The target was a glycerophosphodiester phosphodiesterase family protein from Arcobacteraceae.

Target sequence, possibly a single domain of the protein: MDWLIQYPIAHRGLHMGFTIPENSNLAFKKALEKNYAIELDIRITKDNQVVVFHDKNLLRICASKKKIANQAYSNLKKFNLYHTSEKIPLLSEVLELINGQVPVLIEVKNYGTVGLFEELLSKELENYKGHFAVCSFNVEVINWFKQNKPDIKRGLIFGDLKKFQIKFYKIVFLYRLFTSKPDFISLDYKLLDTFLVNFCRFFNKPLVSWTIDSKKKLRKARHIVDNIIFENIKIKKDRS

Starting minibinder sequence: MTEQERQVAIVMEFYRNYSPEERRLMLELFGKVYARNGGSSEPVQFAERIEDPEERAQLKQAMAAALIEQRRRQ

Predicted complex (target, then binder):
Amino acid sequence: MDWLIQYPIAHRGLHMGFTIPENSNLAFKKALEKNYAIELDIRITKDNQVVVFHDKNLLRICASKKKIANQAYSNLKKFNLYHTSEKIPLLSEVLELINGQVPVLIEVKNYGTVGLFEELLSKELENYKGHFAVCSFNVEVINWFKQNKPDIKRGLIFGDLKKFQIKFYKIVFLYRLFTSKPDFISLDYKLLDTFLVNFCRFFNKPLVSWTIDSKKKLRKARHIVDNIIFENIKIKKDRS
Amino acid sequence: MTEQERQVAIVMEFYRNYSPEERRLMLELFGKVYARNGGSSEPVQFAERIEDPEERAQLKQAMAAALIEQRRRQ
Repeated sequence: MDWLIQYPIAHRGLHMGFTIPENSNLAFKKALEKNYAIELDIRITKDNQVVVFHDKNLLRICASKKKIANQAYSNLKKFNLYHTSEKIPLLSEVLELINGQVPVLIEVKNYGTVGLFEELLSKELENYKGHFAVCSFNVEVINWFKQNKPDIKRGLIFGDLKKFQIKFYKIVFLYRLFTSKPDFISLDYKLLDTFLVNFCRFFNKPLVSWTIDSKKKLRKARHIVDNIIFENIKIKKDRS
Repeated sequence: MTEQERQVAIVMEFYRNYSPEERRLMLELFGKVYARNGGSSEPVQFAERIEDPEERAQLKQAMAAALIEQRRRQ
């Protein structure tokens, strides 16, 4: 897993405001220019195409109330990202663009029935020669890869806890850790002050943290974690 | 000591310091770990380290219940 921690990870590519949209081919090209690893989000369309997009609906990025899951890709590709000419990419297009130049961290956004999306994703990854890992908030996604594609490296994303889960966050973490047996932990920056960091060390899990979006957060995180998922800050790559 | 035994020992240290409510939740969730992982050894090893016979029985009941629930969903 040395490649996971070697270079800072550009959250949804190296995006910039409304001119370089998140999760766009342009943001990925910018990350490639700087030799950053890339984190990206995937969803599945109505016609079973794997697309790169964070939100479940098009409201924030495309000013449309339509949901990704309810659209064929032919309809989705008509939307512009913000006011740019960038379109919602297929994962296959993004993987071809990256072409193994930098590591890719793929967040699988599946909060429904697990199986079909993960199978389709695994087929797209079969012939990809670059370094990559899959990760999710949903332990069922991670468990699917544990059981069906164990050679694919898996990350547990932990954060965004519900009120009940906040009270019992250590027990929730242990449950998710032992059910999914991830290769690494991707931890909400807000939880870096908690005992969960010690759990990662005790259980020998590489630790990355998200989203590092200020110099203050960077200074704190770099003394705690093995790598960062960042946006909206300048990162000096450490060669020491 | 195996890596599994080491991890179980770490979990047991935290369990010993949990409130009764936290212990009950952990026992229920570790029953689900057992069922999810096809009878993996970590929850069994954890059960063996529980000193209180009633708590140990609760974990074994949670393991059995989780297996039954999993089979109903197939």

All structures and changes in binding described here were predicted by computation, and none was checked by experiment.

The first variant carried F14V. In the starting design, which served as the baseline, Phe14 on the binder's first helix rested against target Phe195, Phe199 and Phe202. The variant was a much poorer predicted binder. It could not be placed reliably on the target, leaving the new contacts unknown. Valine is short and branched, so in this design it probably covered too little of the aromatic patch.

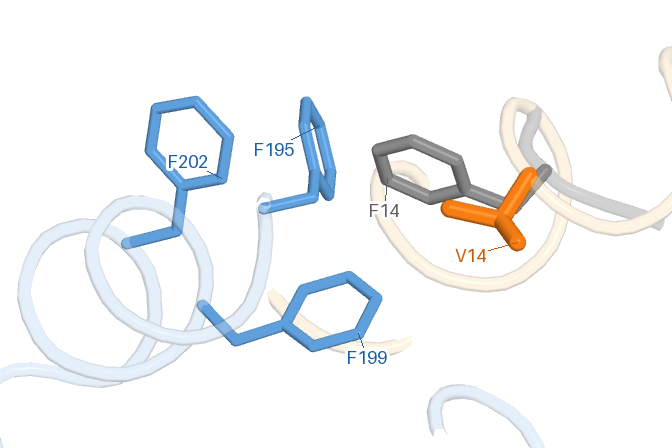
F14V beside target Phe195, Phe199 and Phe202, with the old side chain in gray, the new one in orange and target residues in blue. Throughout, dashed lines are the polar contacts of just the one model drawn; the text goes by what most predictions agree on, which may be fewer bonds.

L25S and K32L came next, both in the binder's second helix. Leu25 lay against target Phe168 and Ile171, while Lys32 only grazed target Tyr175. Predicted affinity was far lower, and no dependable binding mode emerged. Putting a small polar serine against nonpolar residues is the likelier cause, though the mutations were not separated.

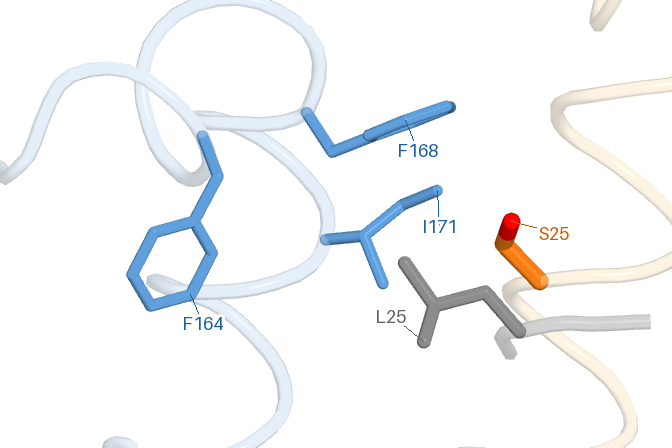
L25S with target Phe164, Phe168 and Ile171.

Another variant paired I10V with R36P. Binder Ile10, in the first helix, contacted target Phe202 and Phe203. Binder Arg36, in the second, formed a salt bridge with target Glu140 and leaned on Asn143. The result was a large predicted loss, with the complex too uncertain to interpret. Valine offers less nonpolar surface, and proline disrupts a helix's backbone hydrogen bonding, so either could have been responsible.

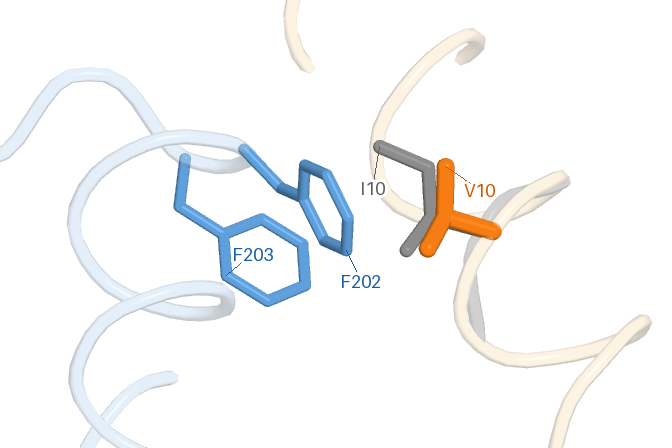
I10V near target Phe202 and Phe203, with the variant superimposed on the earlier design's pose.

E21D and E22D shortened adjacent glutamates in the binder's second helix. Glu21 made a salt bridge to target Lys167 and touched Phe168, while Glu22 lay along target Phe168 and Ile171. The pair was predicted to be strongly deleterious, and the binder's position became uncertain. Aspartate keeps the charge but has less reach and is less comfortable in a helix, which may have mattered at one or both sites.

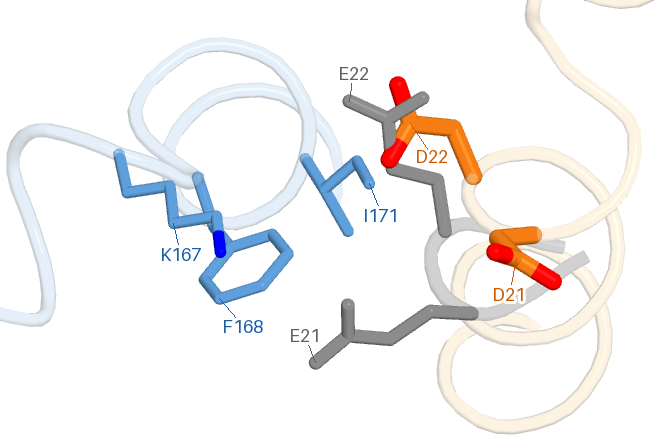
E21D and E22D with target Lys167, Phe168 and Ile171.

F14L was then combined with R36E, replacing the binder's ring on target Phe195, Phe199 and Phe202 and its salt-bridge partner for target Glu140. Together they were expected to reduce affinity sharply. Without a trustworthy complex, the explanation was tentative: leucine lacks a flat aromatic face, and the new glutamate may have been repelled by Glu140.

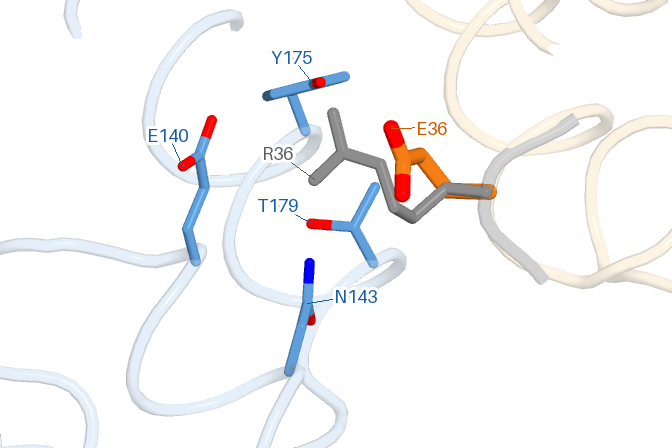
R36E with target Glu140, Asn143, Tyr175 and Thr179.

V33A was tested alone. Val33, in the binder's second helix, sat against target Tyr175 and Phe178. Predicted affinity fell steeply, and no convincing arrangement of the two proteins was found. Alanine suits a helix well, so the likely problem was the loss of the methyl groups that filled the space beside those rings.

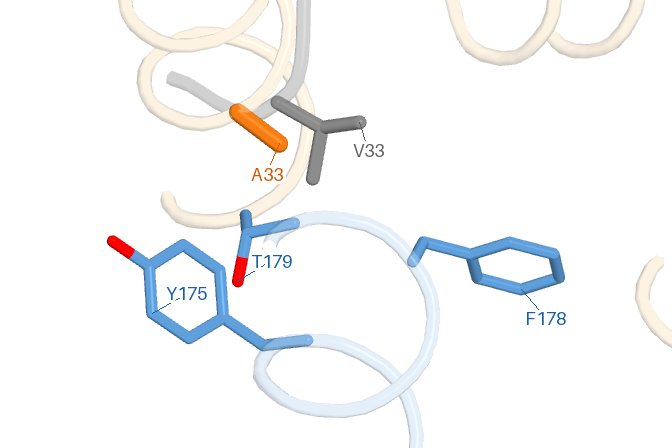
V33A with target Tyr175, Phe178 and Thr179.

The next mutation was Q7M, in the binder's first helix, where Gln7 touched target Phe178 and Phe203. A large predicted loss followed, again without a reliable placement. Methionine would ordinarily suit aromatic neighbors, and the known contacts did not explain the result.

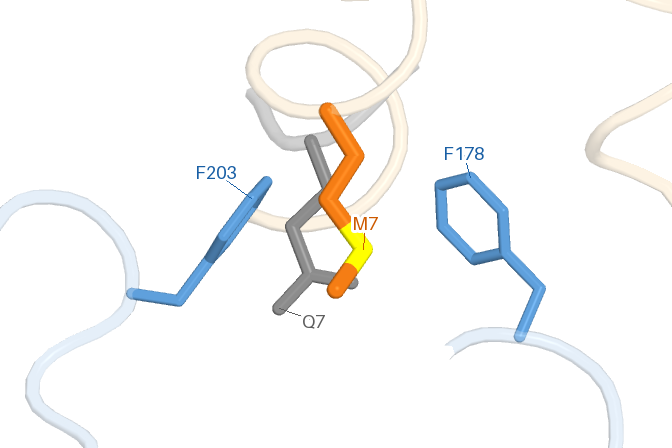
Q7M with target Phe178 and Phe203.

L29R and N37S both altered the binder's second helix. Leu29 pressed on target Tyr175, and Asn37 hydrogen-bonded to target Lys146 and the backbone of Phe178. This variant was a far poorer predicted binder, with no well-defined pose. Arginine brought charge to a nonpolar contact, and serine may have been too short to make asparagine's bonds. Their separate effects were unknown.

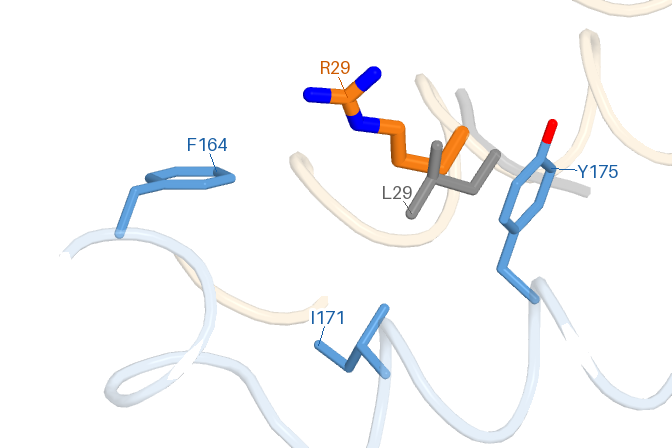
L29R near target Phe164, Ile171 and Tyr175, with the variant overlaid on the earlier design's pose.

I10F and Y18F were introduced together. Binder Ile10 touched target Phe202 and Phe203, while binder Tyr18, in the loop after the first helix, touched target Ile171. Predicted affinity was higher, and this variant became the baseline.

Phe10 kept isoleucine's partners and also reached target Phe199, while Phe18 stayed on Ile171. Nearby, binder Arg6 settled against target Phe202 and binder Val11 against Leu174. Binder Gln7, Val11 and Phe14 lost touch with target Phe178, Phe203 and Phe202, respectively. The larger residue at position 10 may have filled the aromatic patch better, and dropping the hydroxyl at 18 may have suited a nonpolar neighbor. Neither mutation was tested alone.

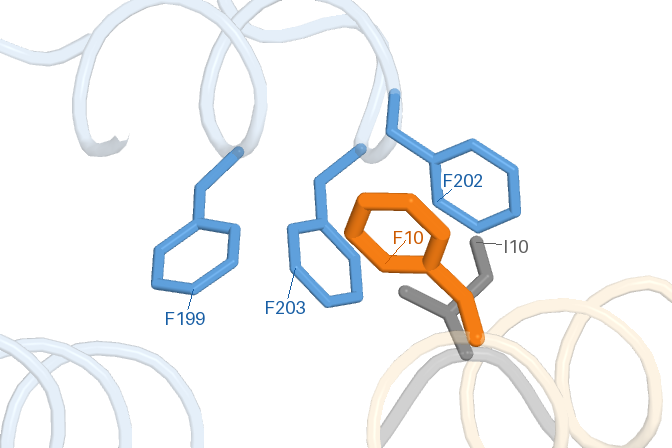
I10F with target Phe199, Phe202 and Phe203.

On this baseline, F18M was combined with V33A. Binder Phe18 contacted target Ile171, and binder Val33 contacted target Tyr175, Phe178 and now Thr179. The combination was predicted to be highly deleterious. Met18 still met Ile171, but Ala33 only brushed its partners. The first helix also changed contacts: Phe14 gained target Lys170 and Leu174, Val11 lost Leu174 and Phe178, and Arg6 no longer rested on Phe202. Given the earlier V33A result, poor filling at position 33 was a plausible cause, although F18M may have contributed.

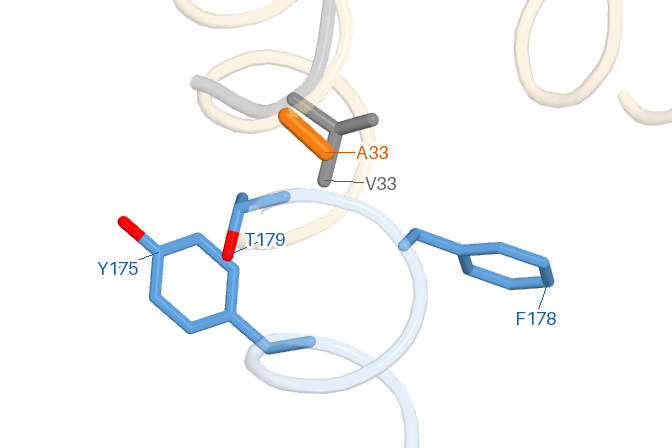
V33A beside target Tyr175, Phe178 and Thr179.

M26A and L29F changed the binder's second helix, where Met26 touched target Ile171 and Leu29 touched target Tyr175. Predicted affinity was much lower. Ala26 remained in contact with Ile171, and Phe29 spread over target Ile171, Val172 and Tyr175, but binder Asn37 lost its hydrogen bond to target Lys146. The bulky ring may have nudged the helix, or alanine may have left a gap. Touching more of the target did not ensure a better predicted fit.

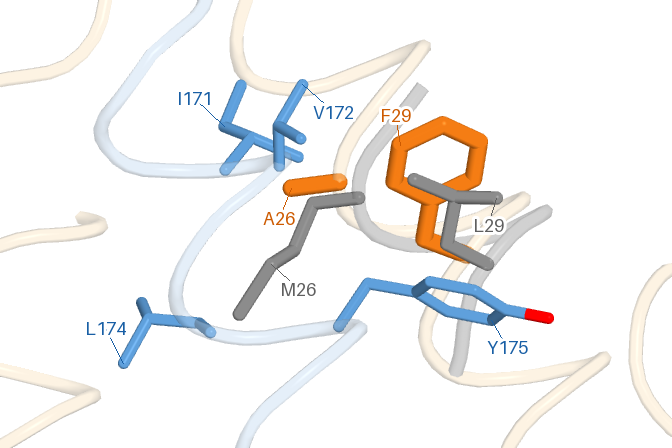
M26A and L29F with target Ile171, Val172, Leu174 and Tyr175.

L27K replaced a leucine in the binder's second helix that had no consistent contact with the target. The variant was a poorer predicted binder. Lys27 also stayed clear of the target, and binder Val11 regained contact with target Phe203. These contacts did not account for the loss. Leu27 may help hold the binder's own fold together.

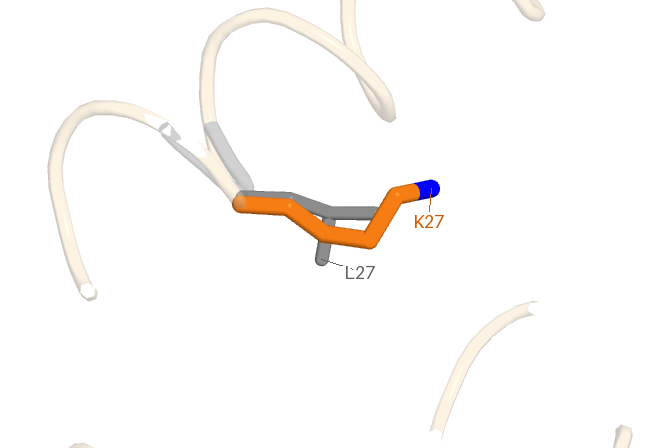
L27K, with no target residue near enough to be drawn.

R36A removed most of the side chain of binder Arg36, which in this baseline formed a salt bridge with target Glu140 and rested on Thr179. It was expected to enhance affinity and was carried into a new baseline. The salt bridge disappeared, and the backbone of Ala36 hydrogen-bonded to target Gln147.

Exposed salt bridges often contribute little, because water competes for both charges. A small, helix-favoring residue may have let the backbone approach the target more closely. This would also fit the earlier variants containing proline or glutamate here, since neither offers that combination, although both carried a second mutation.

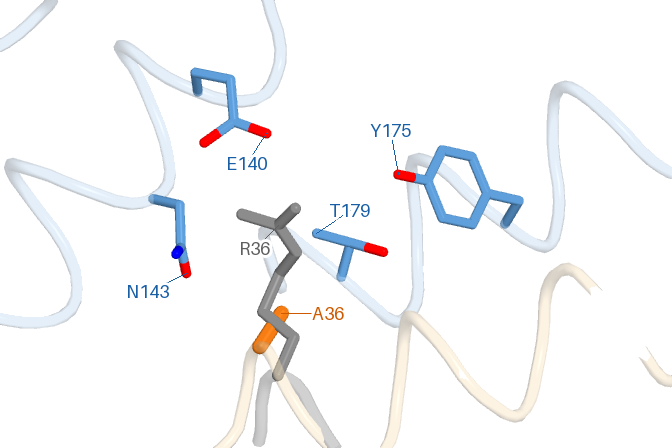
R36A with target Glu140, Asn143, Tyr175 and Thr179.

L27K was tried on the updated baseline, where binder Leu27 still made no steady contact with the target. This time the predicted loss was large. Lysine made no lasting contact either, and the other contacts were unchanged, again suggesting an effect within the binder.

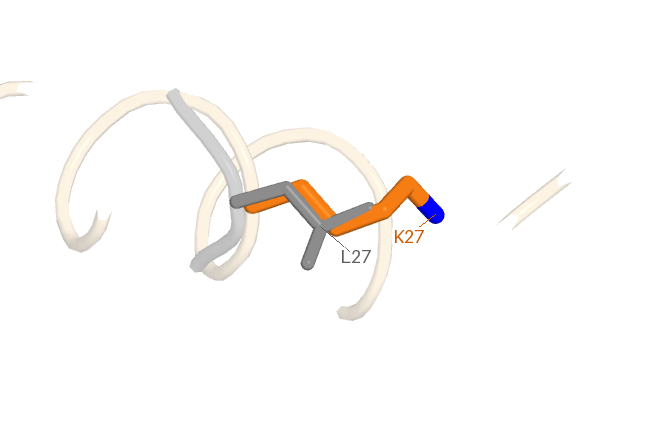
L27K, shown without target residues because none lies close enough.

The following variant joined F14V to L27K. Binder Phe14 now touched target Phe195 and Phe199, while Leu27 lay away from the interface. Predicted affinity was lower than the baseline's. Val14 kept both partners, and Lys27 found none. Binder Phe10 traded target Phe203 for Phe195, binder Phe18 reached Lys170, and binder Glu3 gained a hydrogen bond to Asn204.

The loss was milder than with L27K alone, so it could not be pinned on F14V. With Phe10 available to cover the aromatic patch, a ring at position 14 may have mattered less than in the starting design.

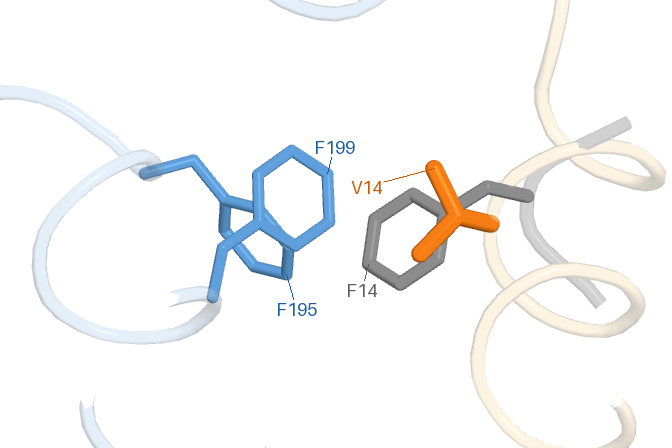
F14V with target Phe195 and Phe199.

E42R reversed a charge in the binder's third helix, where Glu42 lay against target Phe178 and formed a salt bridge with Lys181, a target loop residue. The mutation was expected to reduce affinity greatly. Arg42 still touched Phe178, but the salt bridge was gone. Binder Arg6 also lost its hydrogen bond to the backbone of target Phe202, while binder Val33 gained contact with Thr179. Replacing attraction to Lys181 with repulsion was the probable cause.

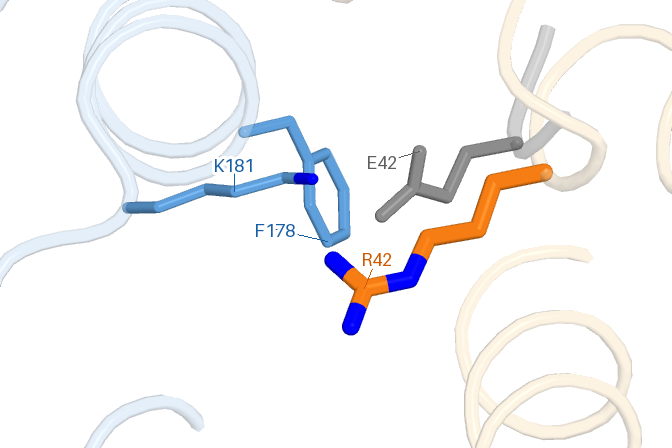
E42R with target Phe178 and Lys181.

E21D was next paired with M26L. Binder Glu21 formed a salt bridge with target Lys167 and touched Phe168, and binder Met26 contacted target Ile171. The pair was predicted to be essentially neutral, and the baseline was kept. Asp21 had no persistent target contact, Leu26 stayed on Ile171, and binder Asn37 gained a hydrogen bond to the backbone of target Thr179. The Lys167 salt bridge therefore seemed dispensable, unless the other changes compensated. That made E22D the likelier culprit in the earlier double-aspartate variant, though the baselines differed.

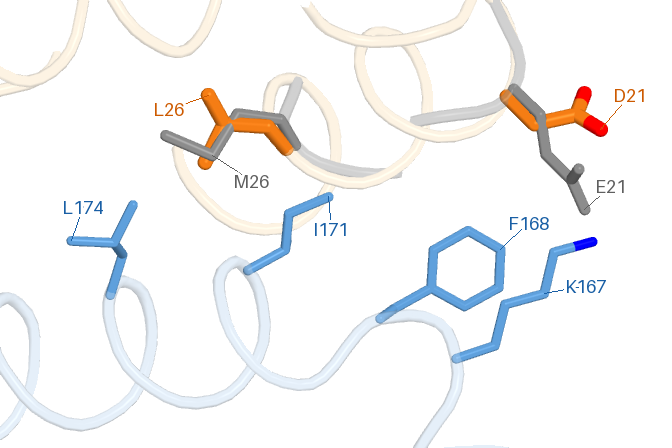
E21D and M26L with target Lys167, Phe168, Ile171 and Leu174.

K32D reversed the charge of Lys32, a residue in the binder's second helix that only skimmed target Tyr175. The outcome was a predicted loss. Asp32 touched Tyr175 just as lightly, and binder Val33 picked up target Thr179, so the contacts offered little explanation. Aspartate's poor fit in helices may have played a part.

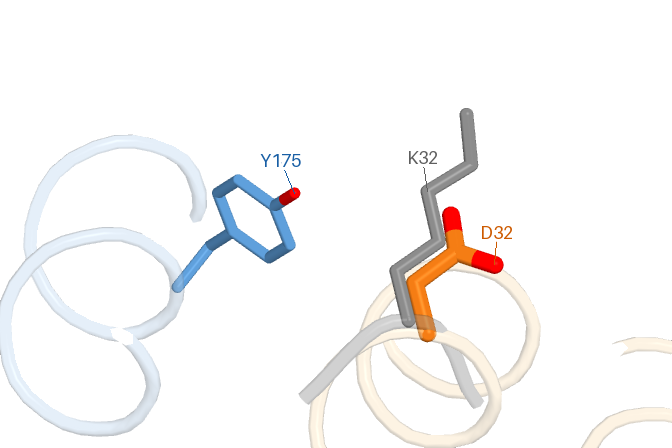
K32D with target Tyr175.

The best design overall carried I10F, Y18F and R36A. It was a far better predicted binder than the starting design, with a confidently modelled interface.

Final sequence: MTEQERQVAFVMEFYRNFSPEERRLMLELFGKVYAANGGSSEPVQFAERIEDPEERAQLKQAMAAALIEQRRRQ

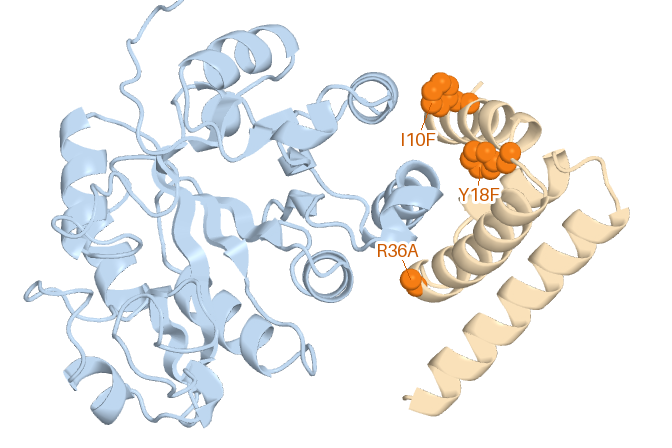
The whole final complex, with the target in pale blue, the binder in pale orange and the side chains that differ from the start as orange spheres.

Against this target, the predictions favored close nonpolar packing on a helical surface rich in aromatic residues. Binder Phe10 and Phe14 covered the patch made by target Phe195, Phe199, Phe202 and Phe203, with Gln7 and Val11 alongside. Binder Phe18, Leu25, Met26 and the carbon chain of Glu22 gathered around target Ile171 and Phe168. Leu29, Phe30 and Val33 covered target Tyr175 and Phe178. Val33 had particularly direct support, whereas methionine or leucine appeared acceptable at position 26.

The polar preferences were selective. The predictions favored an acidic residue at binder position 42 facing target Lys181, and alanine at 36 over an arginine paired with target Glu140. Binder Asn37 kept its bonds to target Lys146 and the Phe178 backbone, and Arg6 its bond to the Phe202 backbone, while the salt bridge from Glu21 appeared optional.

The predictions argued against alanine at 33, methionine at 7, aspartate at 32, a positive charge at 42 and lysine at 27, even though that last position lay off the interface. Less certainly, because these mutations came in pairs, they also disfavored serine at 25 or 37, aspartate at 22, alanine at 26, arginine or phenylalanine at 29, and proline or glutamate at 36.